# Side-chain changes in a nanobody designed against lysozyme

Target (lysozyme): MTDAKLPSLVEVRDNLIPAAARLLPGVAFTPEAKVMLLAIGLQESRFEHRRQIKGPARGFWQFEAGGGTAGVLRHPATSARASQLVSARLERPSTAAVNEALASDDVLACAFARLLLFTDPRPLPALGNPQAAWDYYVRNWRPGKPHRDTWDALYAKALATIRNT

Starting nanobody: QVQLVETGGGLVQAGGSLRLSCVASGGISSIKNMGWFRQAPGKERDFVAGILLEDGTTYYQDSVKGRFTISRDNAKNTVYLQMNSLKPEDTAVYYCKAFVLLDAKNLIFRNVWGRGTLVTVSS

Co-folded model of the target and the binder:
Amino acid sequence: MTDAKLPSLVEVRDNLIPAAARLLPGVAFTPEAKVMLLAIGLQESRFEHRRQIKGPARGFWQFEAGGGTAGVLRHPATSARASQLVSARLERPSTAAVNEALASDDVLACAFARLLLFTDPRPLPALGNPQAAWDYYVRNWRPGKPHRDTWDALYAKALATIRNT
Amino acid sequence: QVQLVETGGGLVQAGGSLRLSCVASGGISSIKNMGWFRQAPGKERDFVAGILLEDGTTYYQDSVKGRFTISRDNAKNTVYLQMNSLKPEDTAVYYCKAFVLLDAKNLIFRNVWGRGTLVTVSS
């Protein structure tokens, strides 16, 4: 069990996501982006753990060094912004060091999740379309064991959370 | 390979202004972003301002927003820090930094630092 305090979904909406937005000038945190961040975080970790048990995934959005983390660092649309975040926070960055930092820095992890969405040239899914949101999530996170059966309920929870602001 | 040379530090009264310059040379095409950090006596080195070389996006520590401006002269490979409305708490050694992508295939990055320039703001 982790010693670190775990946020409620409302705290993610009201504290964590806004903090990540302040790190990313020029990247819009629209309701569509926020719903995706909440839904993916719920699907990947329930916001209840930052480390995959016996595995390489880190942070609430479960990044892997050779996967999404490398993708955000390399992609033309995100590499400059990701480089700024990393260079400001780490003295000796590598994909492994960045990925490990996502387990202890929730704001950085949220910013990386937002940037991973930004790598996709397609528009973010419209609110209220859980299947389009699922397809967008799977394309960008490429989960090894996609559990579609949990998604509709978690998406609905994320959507309700954003609409109750 | 990448070298950074800072100029423009000095002594200034509170409320005054200074402009720091940082000239980059060697391996310039590998630089992803540049910025300024500062270290006050007894404190850790803190981020002040940064600029993305690809699109000019700027970043600021909250305590300097509205007072400091980072900018770039594309022709001279130079980054500036315009510091206005200076306060005694701005007293520090200011370091220029470049974030360099050494190997895009393997995602190898390094920070390159200048020697620093002292800024003293008197009451």

The site lay mainly on a helical stretch of the target around Ala80, Arg81, Gln84 and Ser87, together with loop residues Pro25 and Pro93. The nanobody met it with all three binding loops (CDR1, CDR2 and CDR3). Residues are numbered sequentially along each chain, not by an antibody scheme.

All structures and binding outcomes here were computed, not measured. Each trial made one change to the reference, the best design up to that point, beginning with the starting nanobody.

## 1. Y59R

Binder Tyr59, in CDR2, packed against target Pro25 and Gln84. Following Y59R, the binder was predicted to bind less tightly, and the change was dropped. No reliable pose emerged. Arginine may have replaced the flat ring poorly, and its charge may have been unwelcome near target Arg81.

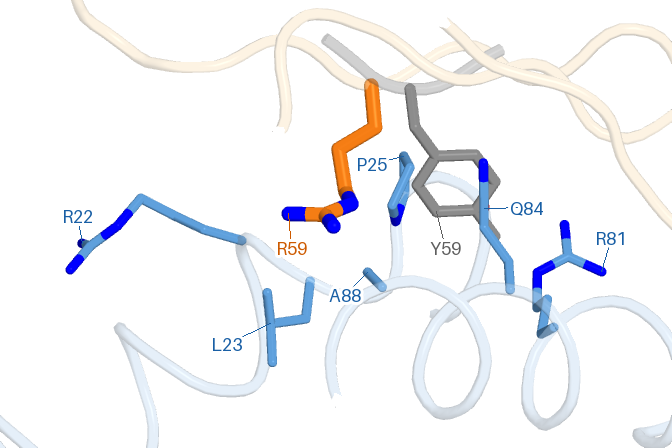
Y59R near target Pro25, Arg81 and Gln84, with the old side chain in gray, the new one in orange and target residues in blue. In every panel, a dashed line is a polar contact in that particular model; only those that persist from model to model count as bonds in the text.

## 2. T57I

Binder Thr57, in CDR2, only grazed target Pro25 and Arg81. The predicted outcome of T57I was a gain in binding, and the variant became the reference. Ile57 packed against Pro25. Isoleucine is branched like threonine but longer and nonpolar, which probably suited the proline ring.

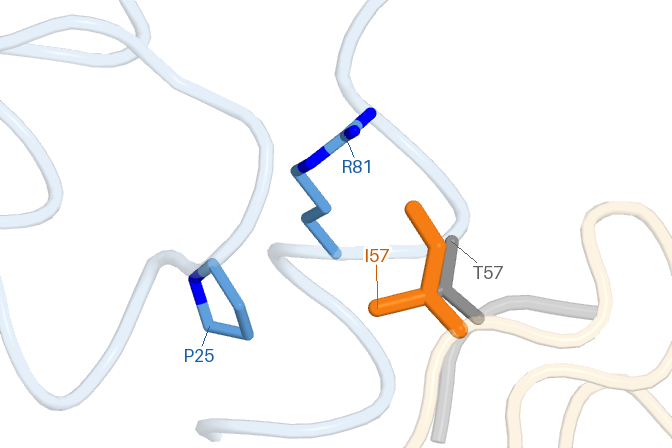
T57I beside target Pro25 and Arg81.

## 3. L52F

Binder Leu52, in CDR2, rested on target Arg81 and Gln84. Following L52F, the modelled binder bound much more strongly, and the change was carried forward.

Phe52 touched the same residues, but the pose shifted. Binder Lys32, Ile57 and Phe99 gained packing on target Ala80, Gly26 and Gln84, respectively. Binder Asn33 lost its hydrogen bond to target Ser87, Lys97 lost its bond to that residue's backbone, and Tyr59 left Gln84. The broad ring may have covered the long arginine and glutamine side chains better, although the new pose as a whole could account for the gain.

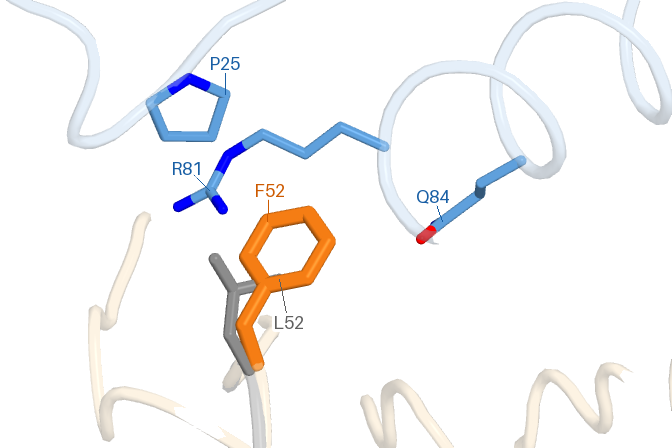
L52F with target Pro25, Arg81 and Gln84, the old binder overlaid on the new pose.

## 4. L107V

Binder Leu107, in CDR3, packed against target Leu73, Pro93 and Ser94. L107V was a predicted loss for binding and was not kept. Val107 retained Pro93 and Ser94 but no longer reached Leu73. That missing hydrophobic contact apparently outweighed new packing of binder Phe52 on target Pro25 and a hydrogen bond from binder Tyr59 to target Gln84.

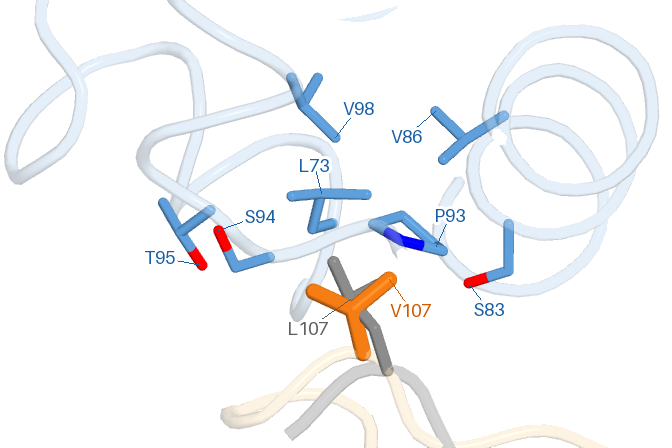
L107V among target Leu73, Pro93, Ser94 and their neighbors.

## 5. K105Y

Binder Lys105, in CDR3, lay against target Arg74. The K105Y variant was predicted to be an improved binder and became the reference. Tyr105 also packed on Arg74. The change removed a positive charge beside another and supplied a ring that can stack with arginine, either of which could have helped.

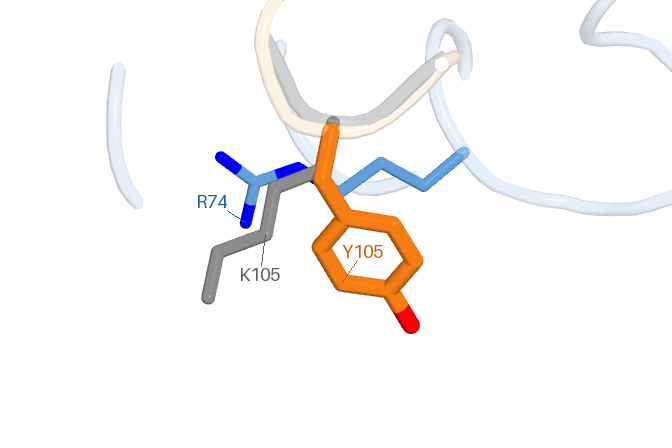
K105Y beside target Arg74.

## 6. Y105E

Binder Tyr105 now provided the packing on target Arg74. Introducing Y105E sharply lowered the predicted affinity, so tyrosine stayed. Glu105 formed no salt bridge with Arg74 and only brushed target Thr95. Binder Ile57 also lost target Pro25, while Phe52 gained Ala80. An opposite charge was apparently no substitute for packing against the arginine.

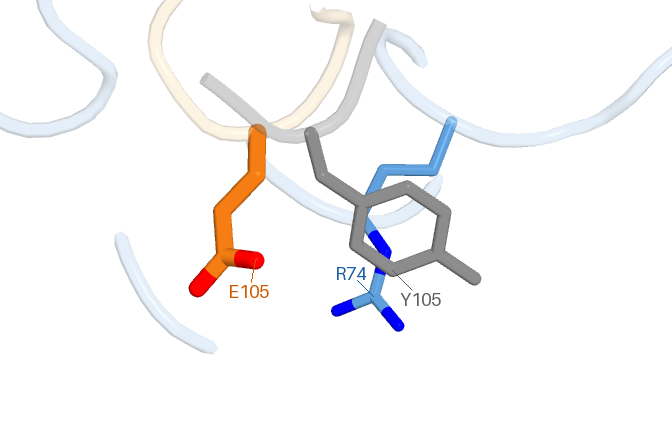
Y105E near target Arg74.

## 7. F99W

Binder Phe99, in CDR3, packed on the target helix at Ser83 and Gln84. Following F99W, the binder was expected to bind far less tightly, and the reference stood. The variant could not be placed with confidence. Tryptophan's larger ring system may not have fitted against the helix.

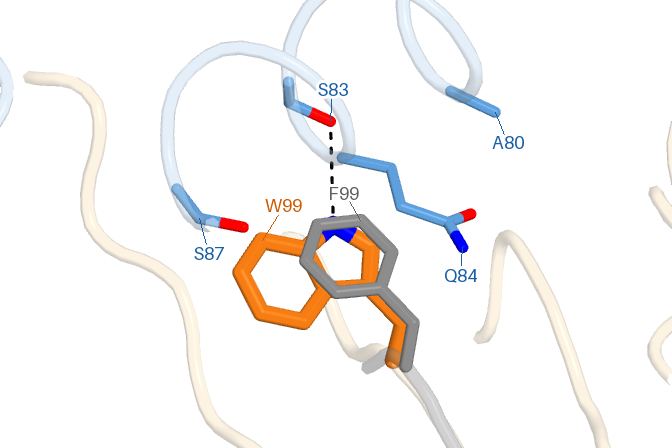
F99W with target Ala80, Ser83, Gln84 and Ser87.

## 8. N33I

Binder Asn33, in CDR1, both packed against target Gln84 and hydrogen-bonded to it. The computed outcome of N33I was a large loss of binding, and the change was discarded. Ile33 kept the packing, but its nonpolar side chain could not form the bond, the likely cause of the loss. Binder Ile57 also lost contact with target Pro25.

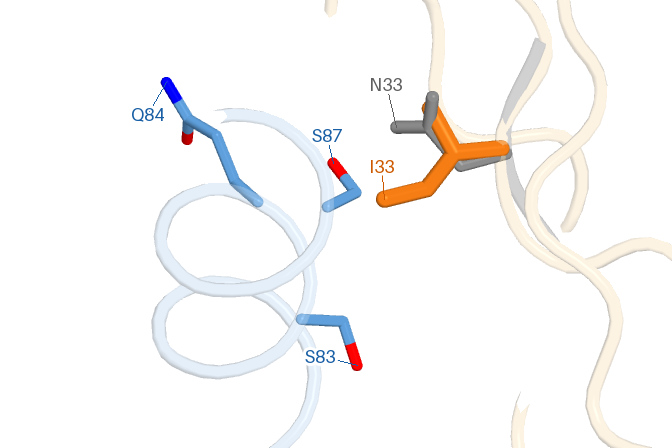
N33I with target Ser83, Gln84 and Ser87, the old binder overlaid on the new pose.

## 9. D55W

Binder Asp55, in CDR2, formed a salt bridge with target Arg81. Following D55W, the binder bound much more weakly in the prediction, and aspartate was retained. No dependable pose was found. Tryptophan removed the negative charge and added considerable bulk, and either could have disrupted the interface.

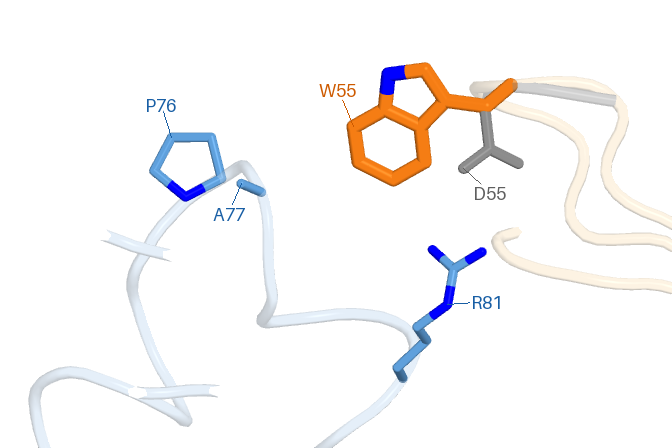
D55W near target Pro76, Ala77 and Arg81, the variant overlaid on the reference pose.

## 10. F99T

This trial returned to binder Phe99, which lay on target Ser83 and Gln84. F99T was a large predicted loss for binding and was set aside.

Thr99 touched only Ser83, and the pose moved. Binder Lys32 traded target Ala80 for packing on Ser83 and a hydrogen bond to Ser79, while binder Asn33 bonded to the Ala80 backbone. Binder Ile57 lost target Gly26, and Leu101 lost Ser79. With tryptophan also disfavored, the position seemed to need a side chain of about phenylalanine's size.

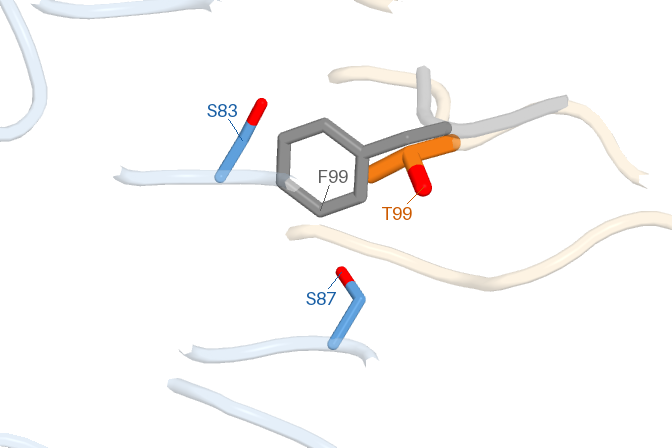
F99T with target Ser83 and Ser87, the old binder overlaid on the new pose.

## 11. F52T

In the reference, binder Phe52 packed against target Pro25, Arg81 and Gln84. The F52T variant was predicted to be a severely impaired binder and was not adopted.

Thr52 touched target Ala80 instead, in an altered pose. Binder Asn33 bonded to target Ser87, and framework residues Phe37 and Phe47 met target Ala88. However, binder Asp55 lost its salt bridge to Arg81, Lys32 left Ala80, and Ile57 left Gly26. Together with the leucine comparison, this suggested that a large ring here helped seat CDR2.

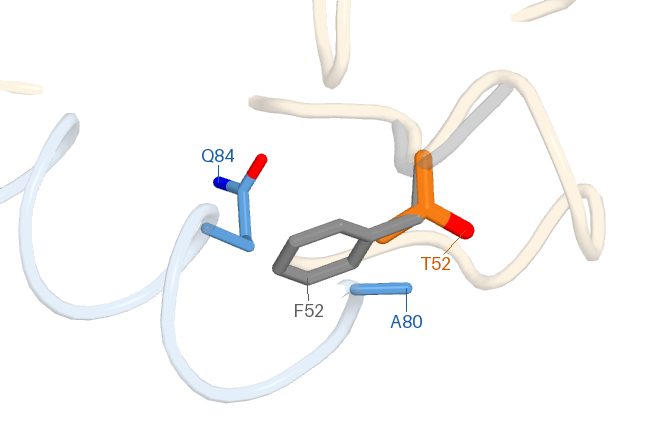
F52T with target Ala80 and Gln84, the old binder overlaid on the new pose.

## 12. Y105L

The ring of binder Tyr105 rested on target Arg74. Introducing Y105L lowered the computed affinity, and the reference was unchanged. Leu105 made only glancing contact with target Arg74 and Thr95, although binder Tyr59 gained a hydrogen bond to target Gln84. Leucine is also uncharged, so tyrosine's advantage probably owed something to its reach and flat ring.

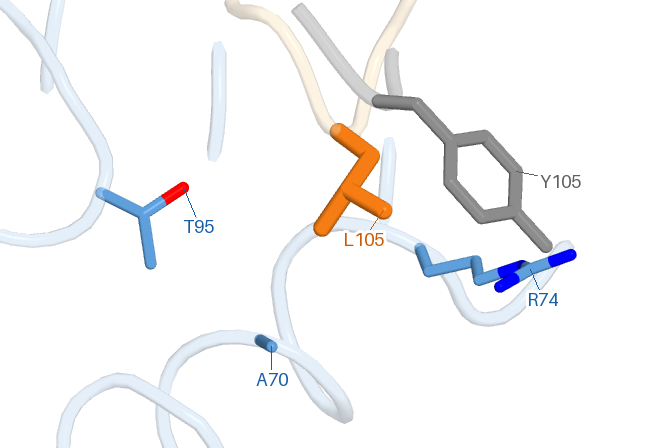
Y105L near target Ala70, Arg74 and Thr95.

## 13. N33H

The amide of binder Asn33 hydrogen-bonded to target Gln84 while packing against it. Following N33H, the binder was predicted to bind less tightly, so asparagine remained. His33 packed on Gln84 without the bond. Histidine cost less than isoleucine had, perhaps because it is polar, but its ring apparently lacked the geometry to replace the amide.

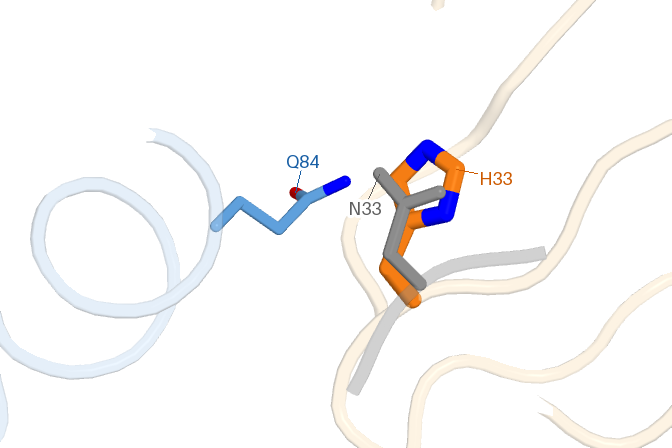
N33H beside target Gln84.

## 14. I57Y

Binder Ile57 sat against the target loop at Pro25 and Gly26. The predicted outcome of I57Y was a large loss of binding, and the change was dropped. The model gave no trustworthy pose. Since isoleucine had improved on threonine, there seemed to be room for a modest nonpolar group but not for a long, rigid ring.

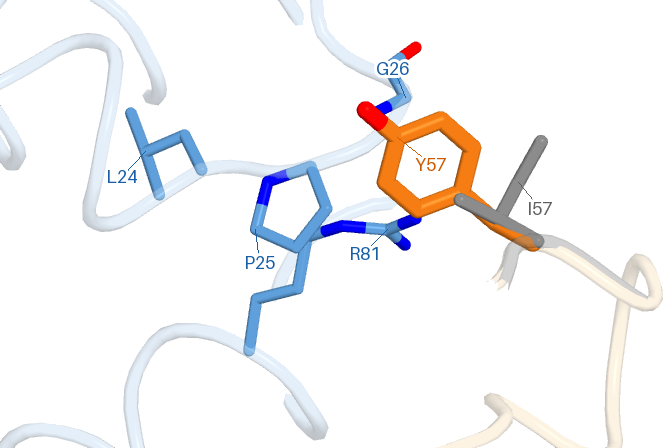
I57Y near target Leu24, Pro25, Gly26 and Arg81, the variant overlaid on the reference pose.

## 15. D55Y

Binder Asp55 paired its negative charge with target Arg81. Following D55Y, modelled binding was far weaker, and the reference was kept. As with tryptophan, no reliable pose emerged. The salt bridge probably mattered, but both replacements were large and neutral, so the effects of charge and size could not be separated.

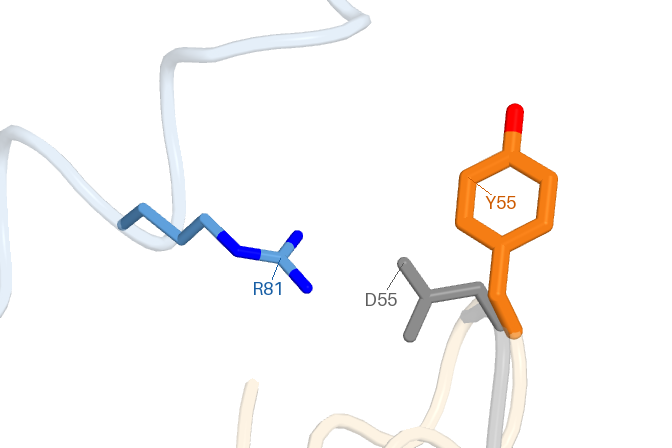
D55Y near target Arg81, the variant overlaid on the reference pose.

## 16. L107Y

Binder Leu107 bridged target Leu73 and the loop at Pro93 and Ser94. L107Y was a large computed loss for binding and was not carried forward. The variant's placement was uncertain. Valine had fallen short of Leu73, whereas tyrosine may have overfilled the space or put its hydroxyl in nonpolar surroundings.

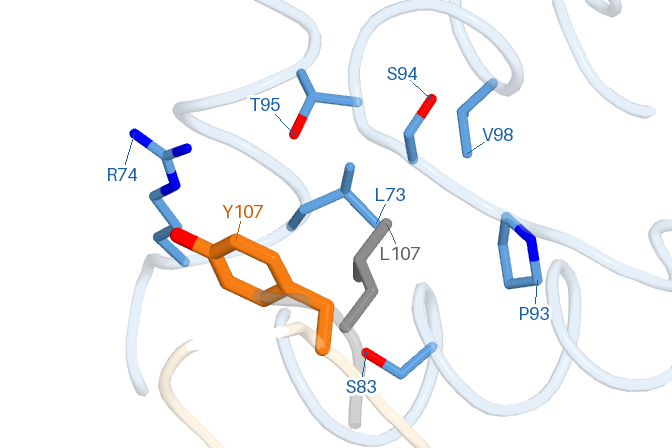
L107Y among target Leu73, Arg74, Pro93 and Ser94, the variant overlaid on the reference pose.

## Best design

The best design carried T57I, L52F and K105Y. It was predicted to bind far better than the starting nanobody, with moderate confidence in the modelled interface.

Final sequence: QVQLVETGGGLVQAGGSLRLSCVASGGISSIKNMGWFRQAPGKERDFVAGIFLEDGITYYQDSVKGRFTISRDNAKNTVYLQMNSLKPEDTAVYYCKAFVLLDAYNLIFRNVWGRGTLVTVSS

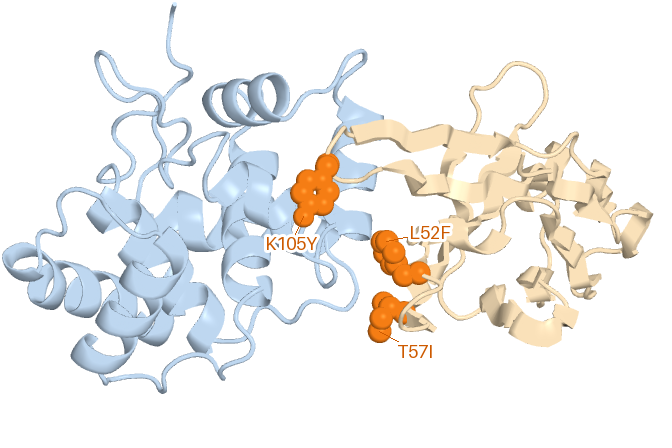
The final complex, with the target in pale blue, the binder in pale orange and side chains that differ from the start as orange spheres.

## What the predictions favored at this site

Along the target helix, the predictions favored phenylalanine at binder position 52, over Arg81 and Gln84, and at 99, over Ser83 and Gln84. They also favored asparagine at 33, for its hydrogen bond to Gln84. At the target's Pro25 loop, they preferred isoleucine at binder position 57 and tyrosine over arginine at 59. Leucine at 107 best spanned target Leu73 and Pro93. Binder Lys32, Leu101 and Phe109 added packing but were not varied.

The target's arginines favored different partners. Arg81 was best served by the salt bridge from binder Asp55, whereas Arg74 preferred tyrosine at 105 to lysine, leucine or glutamate. A nearby positive charge was therefore not reason enough to add an acid.

The predictions argued against larger aromatic side chains at binder positions 55, 57, 99 and 107, and against smaller side chains at 52, 99 and 107. They also disfavored giving up the hydrogen bond at 33. Overall, they favored side chains closely matched to the space available, with the polar pairings to target Arg81 and Gln84 left intact.